Designing a minibinder for a DUF2249 protein

A histidine sits in a loop of the target, a DUF2249 domain-containing protein from Campylobacterota, where two helices of a 64-residue minibinder meet it. All structures here are computed models, and all binding outcomes are predictions drawn from them, not measurements.

Target sequence: MKRELLDARRMEHPEPLEKAIAILRELERGQYLYMLHRKEPVPLLALAKEHRLNHLSRCSEEGVWHILITPDNSADLEKLLDPELDRALVAAESLS

Starting binder: GKEEKEFEKVKKETFELMKEIYGDKLSDEEIEDKLKRIVKIVRKYASPASRVKILLLFFEYLLR

Backbone model:
Amino acid sequence: MKRELLDARRMEHPEPLEKAIAILRELERGQYLYMLHRKEPVPLLALAKEHRLNHLSRCSEEGVWHILITPDNSADLEKLLDPELDRALVAAESLS
Amino acid sequence: GKEEKEFEKVKKETFELMKEIYGDKLSDEEIEDKLKRIVKIVRKYASPASRVKILLLFFEYLLR
Repeated sequence: MKRELLDARRMEHPEPLEKAIAILRELERGQYLYMLHRKEPVPLLALAKEHRLNHLSRCSEEGVWHILITPDNSADLEKLLDPELDRALVAAESLS
Repeated sequence: GKEEKEFEKVKKETFELMKEIYGDKLSDEEIEDKLKRIVKIVRKYASPASRVKILLLFFEYLLR
């Protein structure tokens, strides 16, 4: 599966969900959105459920929300979850 | 219809609540822009039957 990463932890609302939806519109089978967020994006998950998209959300021990969404209903999203990803991604734009 | 009237009512109520929450930090124009962007998502991607529910979920999500 090819990961399309969206680190939305520093974005102002509603940009996180706008960006997530833009990615989801372009996803093909064999691809998935991996979103990092400071909050559970309940409205995005509700839309994913309504559109019958395979999805998973999990809060890490650090309090970071990891959200995976794909049109591939055969994907095992639990196996694609990477609990350490939030620590590994120190964005340069977080300076200042 | 009834669903559209309810959606317009909730949209208006949400705008007023957003002004209470963000009014010290954002202009009315900035708040209106945020609401307009949210409404665009909801109208495009939520079914008519679920639009009010999903708009309320957006509002609650903004509060947290």

That histidine is target H13. Nearby, the target offers a nonpolar surface of P14, L17, I21, P43 and L47, bordered by E18, R25, H37, K39 and E50. The binder faces it with helices 2 and 3 and the loop between them. All mutations are in the binder, each made on the best design so far.

1. Q: Binder A46 only grazes target L47 and E50, while binder Y61 hydrogen-bonds to target H13 and H37 and lies along the K39 loop. Does A46L/Y61F make the binder less effective? A: Yes, it is predicted to be far less effective. L46 rests against target L47 and E50, and F61 stays on the loop but loses both histidine bonds. The missing hydroxyl, the added bulk or both could be responsible.

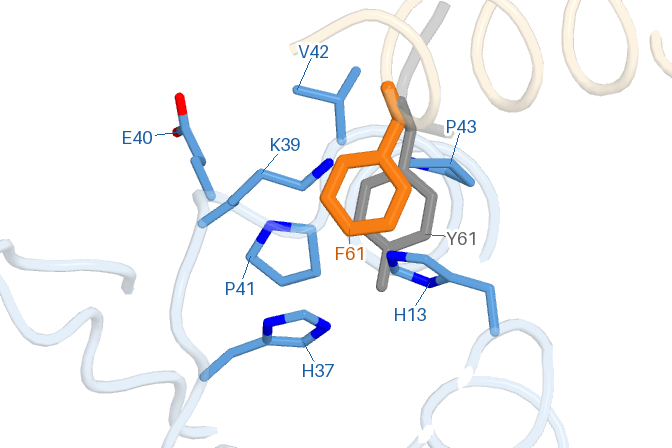
Y61F near target H13, H37 and K39, with the old side chain gray, the new one orange and target residues blue. In every panel, a dashed line is a polar contact in that particular model; the discussion ignores those that don't recur across predictions.

2. Q: Binder F58, in helix 3, lies against target L17 and P43. How should F58L rank against the starting design? A: Below it in predicted binding. Leucine reaches the same residues, though binder Y61 loses touch with target L17. The smaller side chain probably fills this nonpolar space less well than a ring.

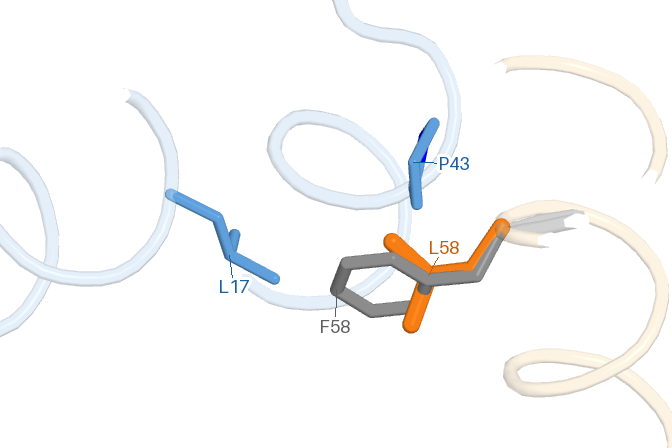
F58L beside target L17 and P43.

3. Q: Binder Y45, in helix 2, touches target I21 and hydrogen-bonds to R25, while its backbone bonds to target H51. True or false: Y45I binds less tightly than the starting design. A: False; predicted binding is roughly equal. Isoleucine keeps I21 and the backbone bond, gives up R25, and leans on target L47 and H51. New packing may offset the lost hydrogen bond. The mutation is not kept.

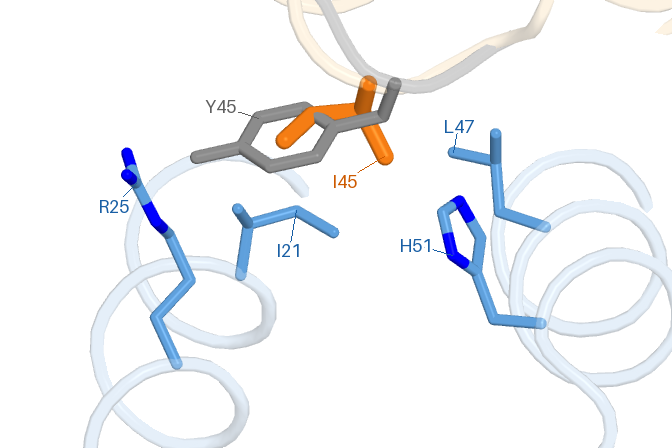
Y45I among target I21, R25, L47 and H51.

4. Q: Binder S47, in the loop, hydrogen-bonds to target E50 through both side chain and backbone. Does S47K improve complementarity? A: No, computed binding is about unchanged, and serine stays. Lysine keeps the backbone bond and lies against E50 without forming a salt bridge, apparently an even trade for the hydroxyl's bond.

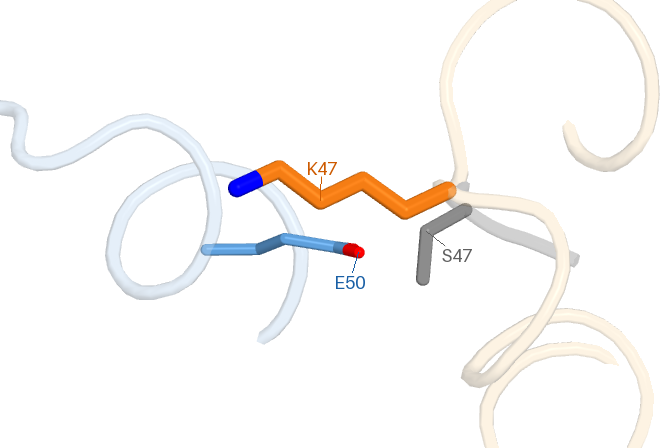
S47K beside target E50.

5. Q: Return to binder Y45, with its ring against target I21 and R25. In your view, does Y45N make the binder stick better? A: Yes, predicted binding improves, and this becomes the best design so far. Asparagine leaves R25, touches target I21 and L47, and keeps the backbone bond to H51. Binder I41 and I54 gain target L17 and A46 respectively, but they do so with Y45I too. A compact polar group may simply suit this edge of the site.

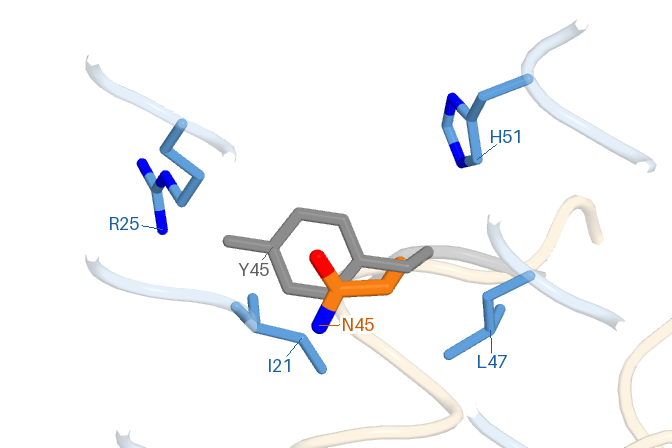
Y45N among target I21, R25, L47 and H51.

6. Q: In helix 2, binder K34 hydrogen-bonds to the backbone of target H13, and binder I41 covers target L17 and E18. Is K34L/I41R worth synthesizing for tighter binding? A: No, it is predicted to bind far worse. The model cannot place the binder reliably, so new contacts are unknown. Leucine cannot make lysine's hydrogen bond, and arginine would bring charge to a largely nonpolar patch; either might do the damage.

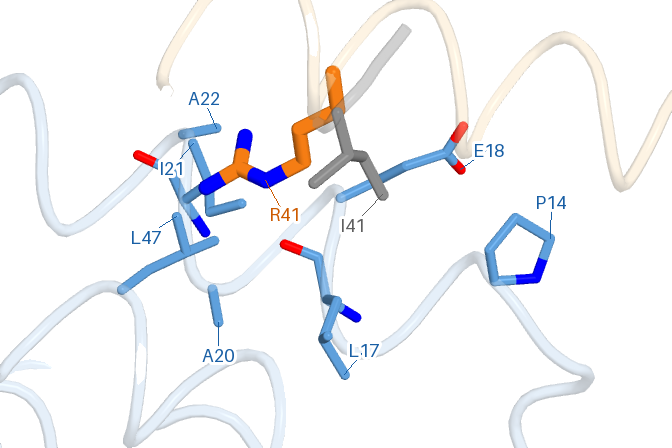
I41R, laid onto the earlier design's pose, near target L17, E18 and I21.

7. Q: Binder Y61, in helix 3, bonds to target H13, H37 and K39 and rests against P41 and P43. Does Y61L render the binder less effective? A: Yes, far less effective in the prediction, with no dependable bound arrangement. Leucine offers neither a ring nor a polar group, which probably leaves it poorly matched to the histidines and lysine here.

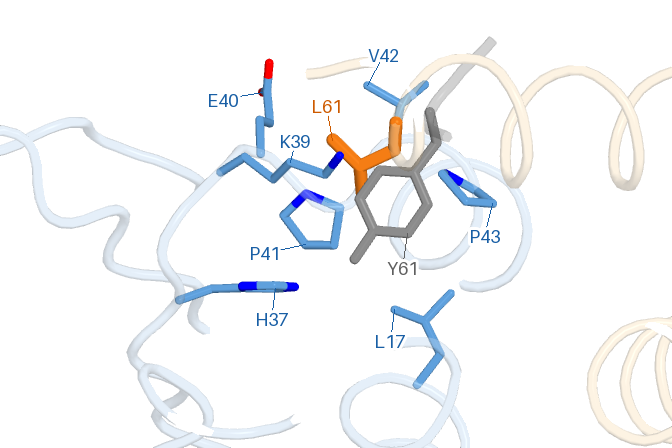
Y61L, laid onto the earlier design's pose, near target H37, K39 and P43.

8. Q: Binder F58 still contacts target L17 and P43. With N45 now in the binder, where does F58L rank against the best design so far? A: Below it in predicted binding. Leucine again keeps both partners, and binder Y61 adds packing against target H37. The repeated result suggests that the broad aromatic surface matters.

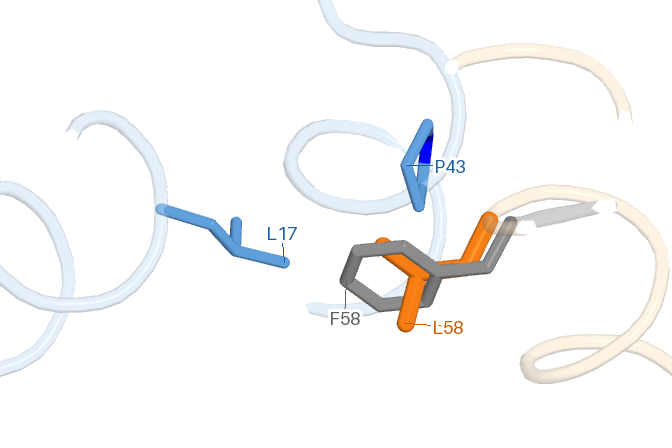
F58L with target L17 and P43.

9. Q: Binder S47 still hydrogen-bonds to target E50. True or false: S47R binds less tightly than the best design so far. A: False; it is predicted to bind more tightly, and R47 is carried forward with N45. Arginine keeps the backbone bond, lies along E50 and forms a salt bridge with it. Its guanidinium may pair with the carboxylate more readily than lysine's amine does, at least in this design.

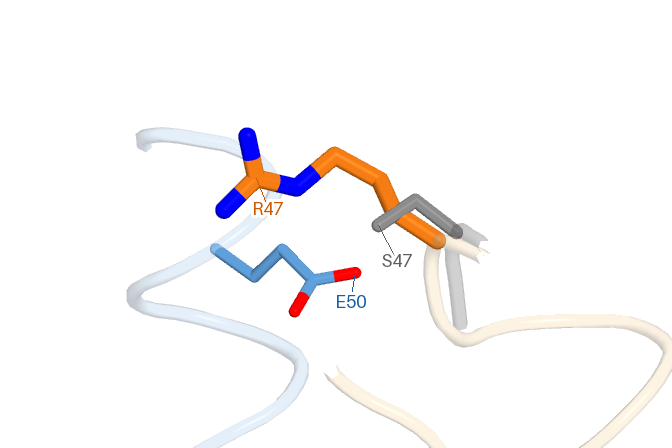
S47R beside target E50.

10. Q: Binder N45 touches target I21 and L47, with a backbone bond to target H51. Does N45V improve complementarity? A: No, predicted binding worsens greatly. Valine keeps those contacts, yet binder R47 loses its salt bridge and binder Y61 loses its bond to target H13 and its contact with L17. A branched side chain may shift the helix, but isoleucine is tolerated in place of tyrosine, and the local contacts do not explain so large a drop.

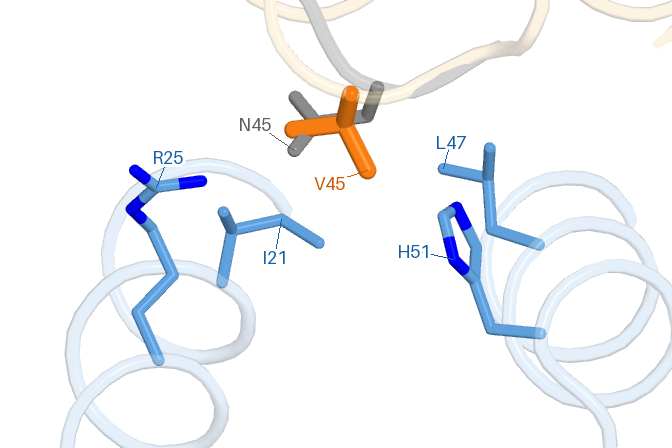
N45V among target I21, R25, L47 and H51.

11. Q: Binder K44 just brushes target R25, and binder F58 sits on target L17 and P43. What do you think: does K44E/F58Y make the binder stick better? A: Yes, modelled binding improves, and both mutations are kept. Y58 retains the ring's contacts and adds packing and a hydrogen bond with target H13, while binder Y61 gives up its own H13 bond and its L17 contact. E44 still hardly reaches R25. The new bond, relief of charge repulsion or both may help.

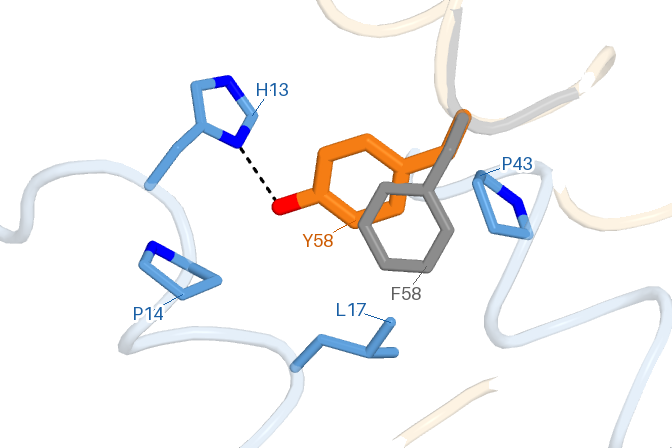
F58Y among target H13, P14, L17 and P43.

12. Q: Binder K34 bonds to the backbone of target H13 and touches P14; binder I54, in helix 3, sits against target A46 and L47. Is K34N/I54Y worth making for tighter binding? A: No, it is expected to bind far worse. N34 touches H13 and P14 without the bond. Y54 hydrogen-bonds to target E50 and the A46 backbone, but binder R47 loses its hold on E50. The large ring may crowd the loop, although the lost lysine could matter as much.

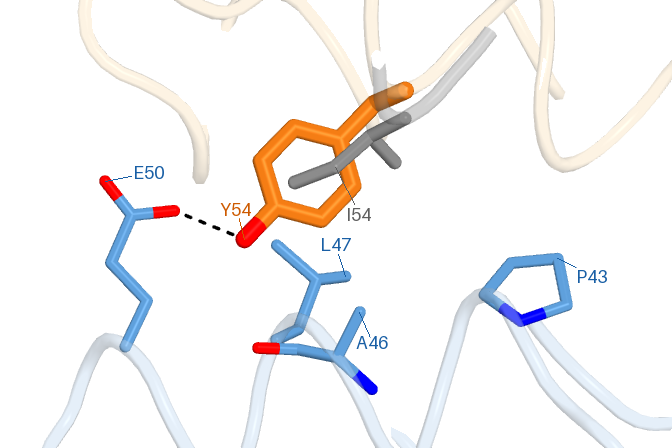
I54Y near target P43, A46, L47 and E50.

13. Q: Binder L62, near the end of helix 3, leans on target H13. Does L62Q make the binder less effective? A: Yes, the prediction is weaker binding. Q62 makes hydrogen bonds with target H13, H37, K39 and E40, but binder Y61 loses its bonds to H37 and K39 and its contact with H13. Glutamine seems to displace its neighbour, so the new bonds come at a price.

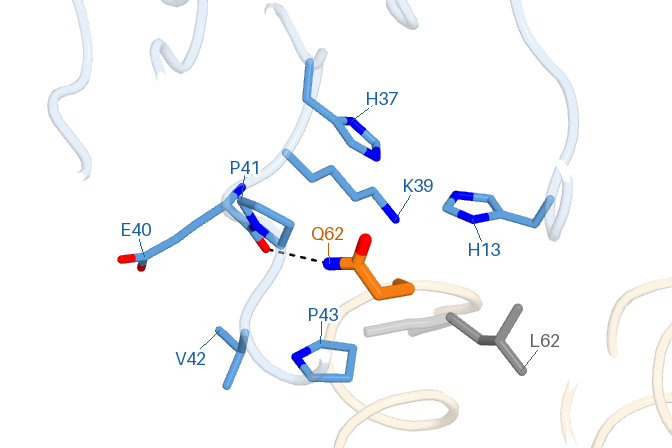
L62Q near target H13, H37, K39 and E40.

14. Q: Binder Y61 now bonds to target H37 and K39 and touches H13, P41 and P43. How should Y61D rank against the best design so far? A: About level in predicted binding, so tyrosine stays. Aspartate loses H13, H37 and P41 but keeps the backbone bond to K39 and adds a salt bridge there. Binder E44 also pairs with target R25. These charge pairs plausibly make up for the ring.

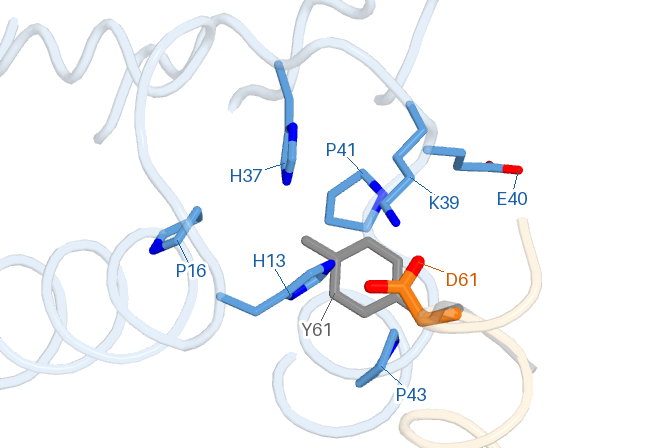
Y61D near target H13, H37, K39 and P43.

15. Q: Binder E44 is only just in reach of target R25, while binder R47 lies on target E50, now without a salt bridge and close to the positive R52. True or false: E44K/R47S binds less tightly. A: False; computed binding is roughly equal, and E44 and R47 remain. K44 brings like charge near R25, while S47 regains its side-chain bond to E50 and removes the charge near R52. The effects may cancel, or both may be small once the binder has Y58.

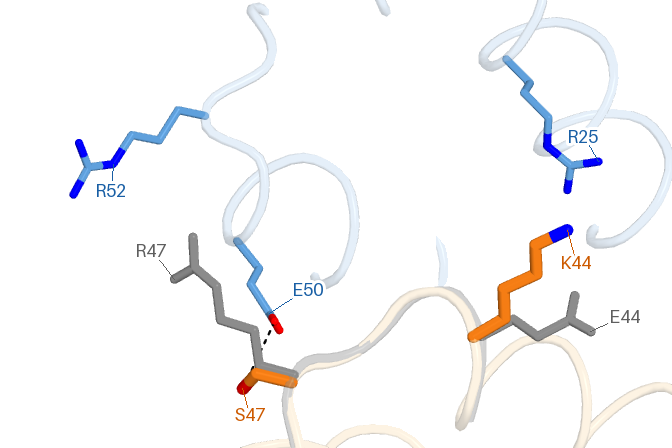
E44K and R47S with target R25, E50 and R52.

16. Q: Binder R37, in helix 2, touches target P14 and forms a salt bridge with E18; binder I54 meets target A46 and L47. Does R37V/I54Y improve complementarity? A: No, predicted binding is far worse, and no trustworthy complex emerges. Valine cannot make the salt bridge, and tyrosine may be too large for its place. Neither mutation is tested alone, so the cause remains open.

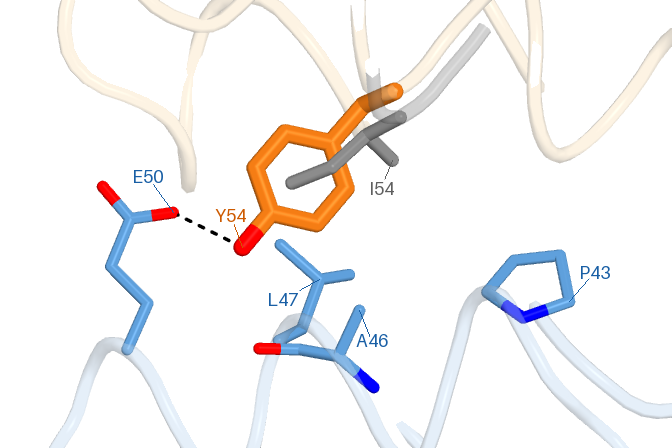
I54Y with target P43, A46, L47 and E50.

The best design overall is design 11, which carries K44E/Y45N/S47R/F58Y and is predicted to bind far better than the starting binder.

Final sequence: GKEEKEFEKVKKETFELMKEIYGDKLSDEEIEDKLKRIVKIVRENARPASRVKILLLYFEYLLR

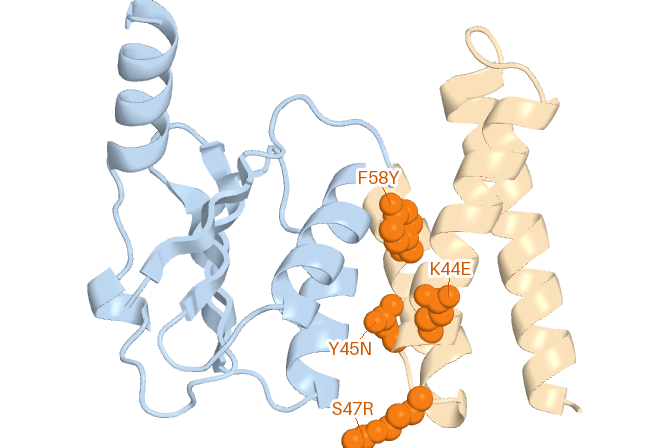
The final complex, with the target pale blue, the binder pale orange and the side chains that differ from the start as orange spheres.

So what does this target want? The predictions favor a nonpolar centre, with binder I38, I41, I54 and L57 covering target P14, L17, V42, P43, A46 and L47. At binder position 58 they favor an aromatic ring, probably tyrosine, which also bonds to target H13. Position 61 does best with a polar group, either tyrosine reaching target H37 or aspartate pairing with K39, and its neighbour 62 does better as leucine than as glutamine.

At the rim, the predictions favor asparagine at binder position 45. Arginine or serine at 47 can engage target E50, and the charge at binder position 44 has no demonstrated effect of its own. Binder K34 and R37, which hold the target's H13 backbone and E18, are prudent to keep, though they are only changed alongside other mutations. The predictions argue against leucine at binder positions 58 and 61, valine at 45 and, less certainly, charge at 41 or a bulky ring at 54. They also discourage adding hydrogen bonds that cost a neighbouring residue its own.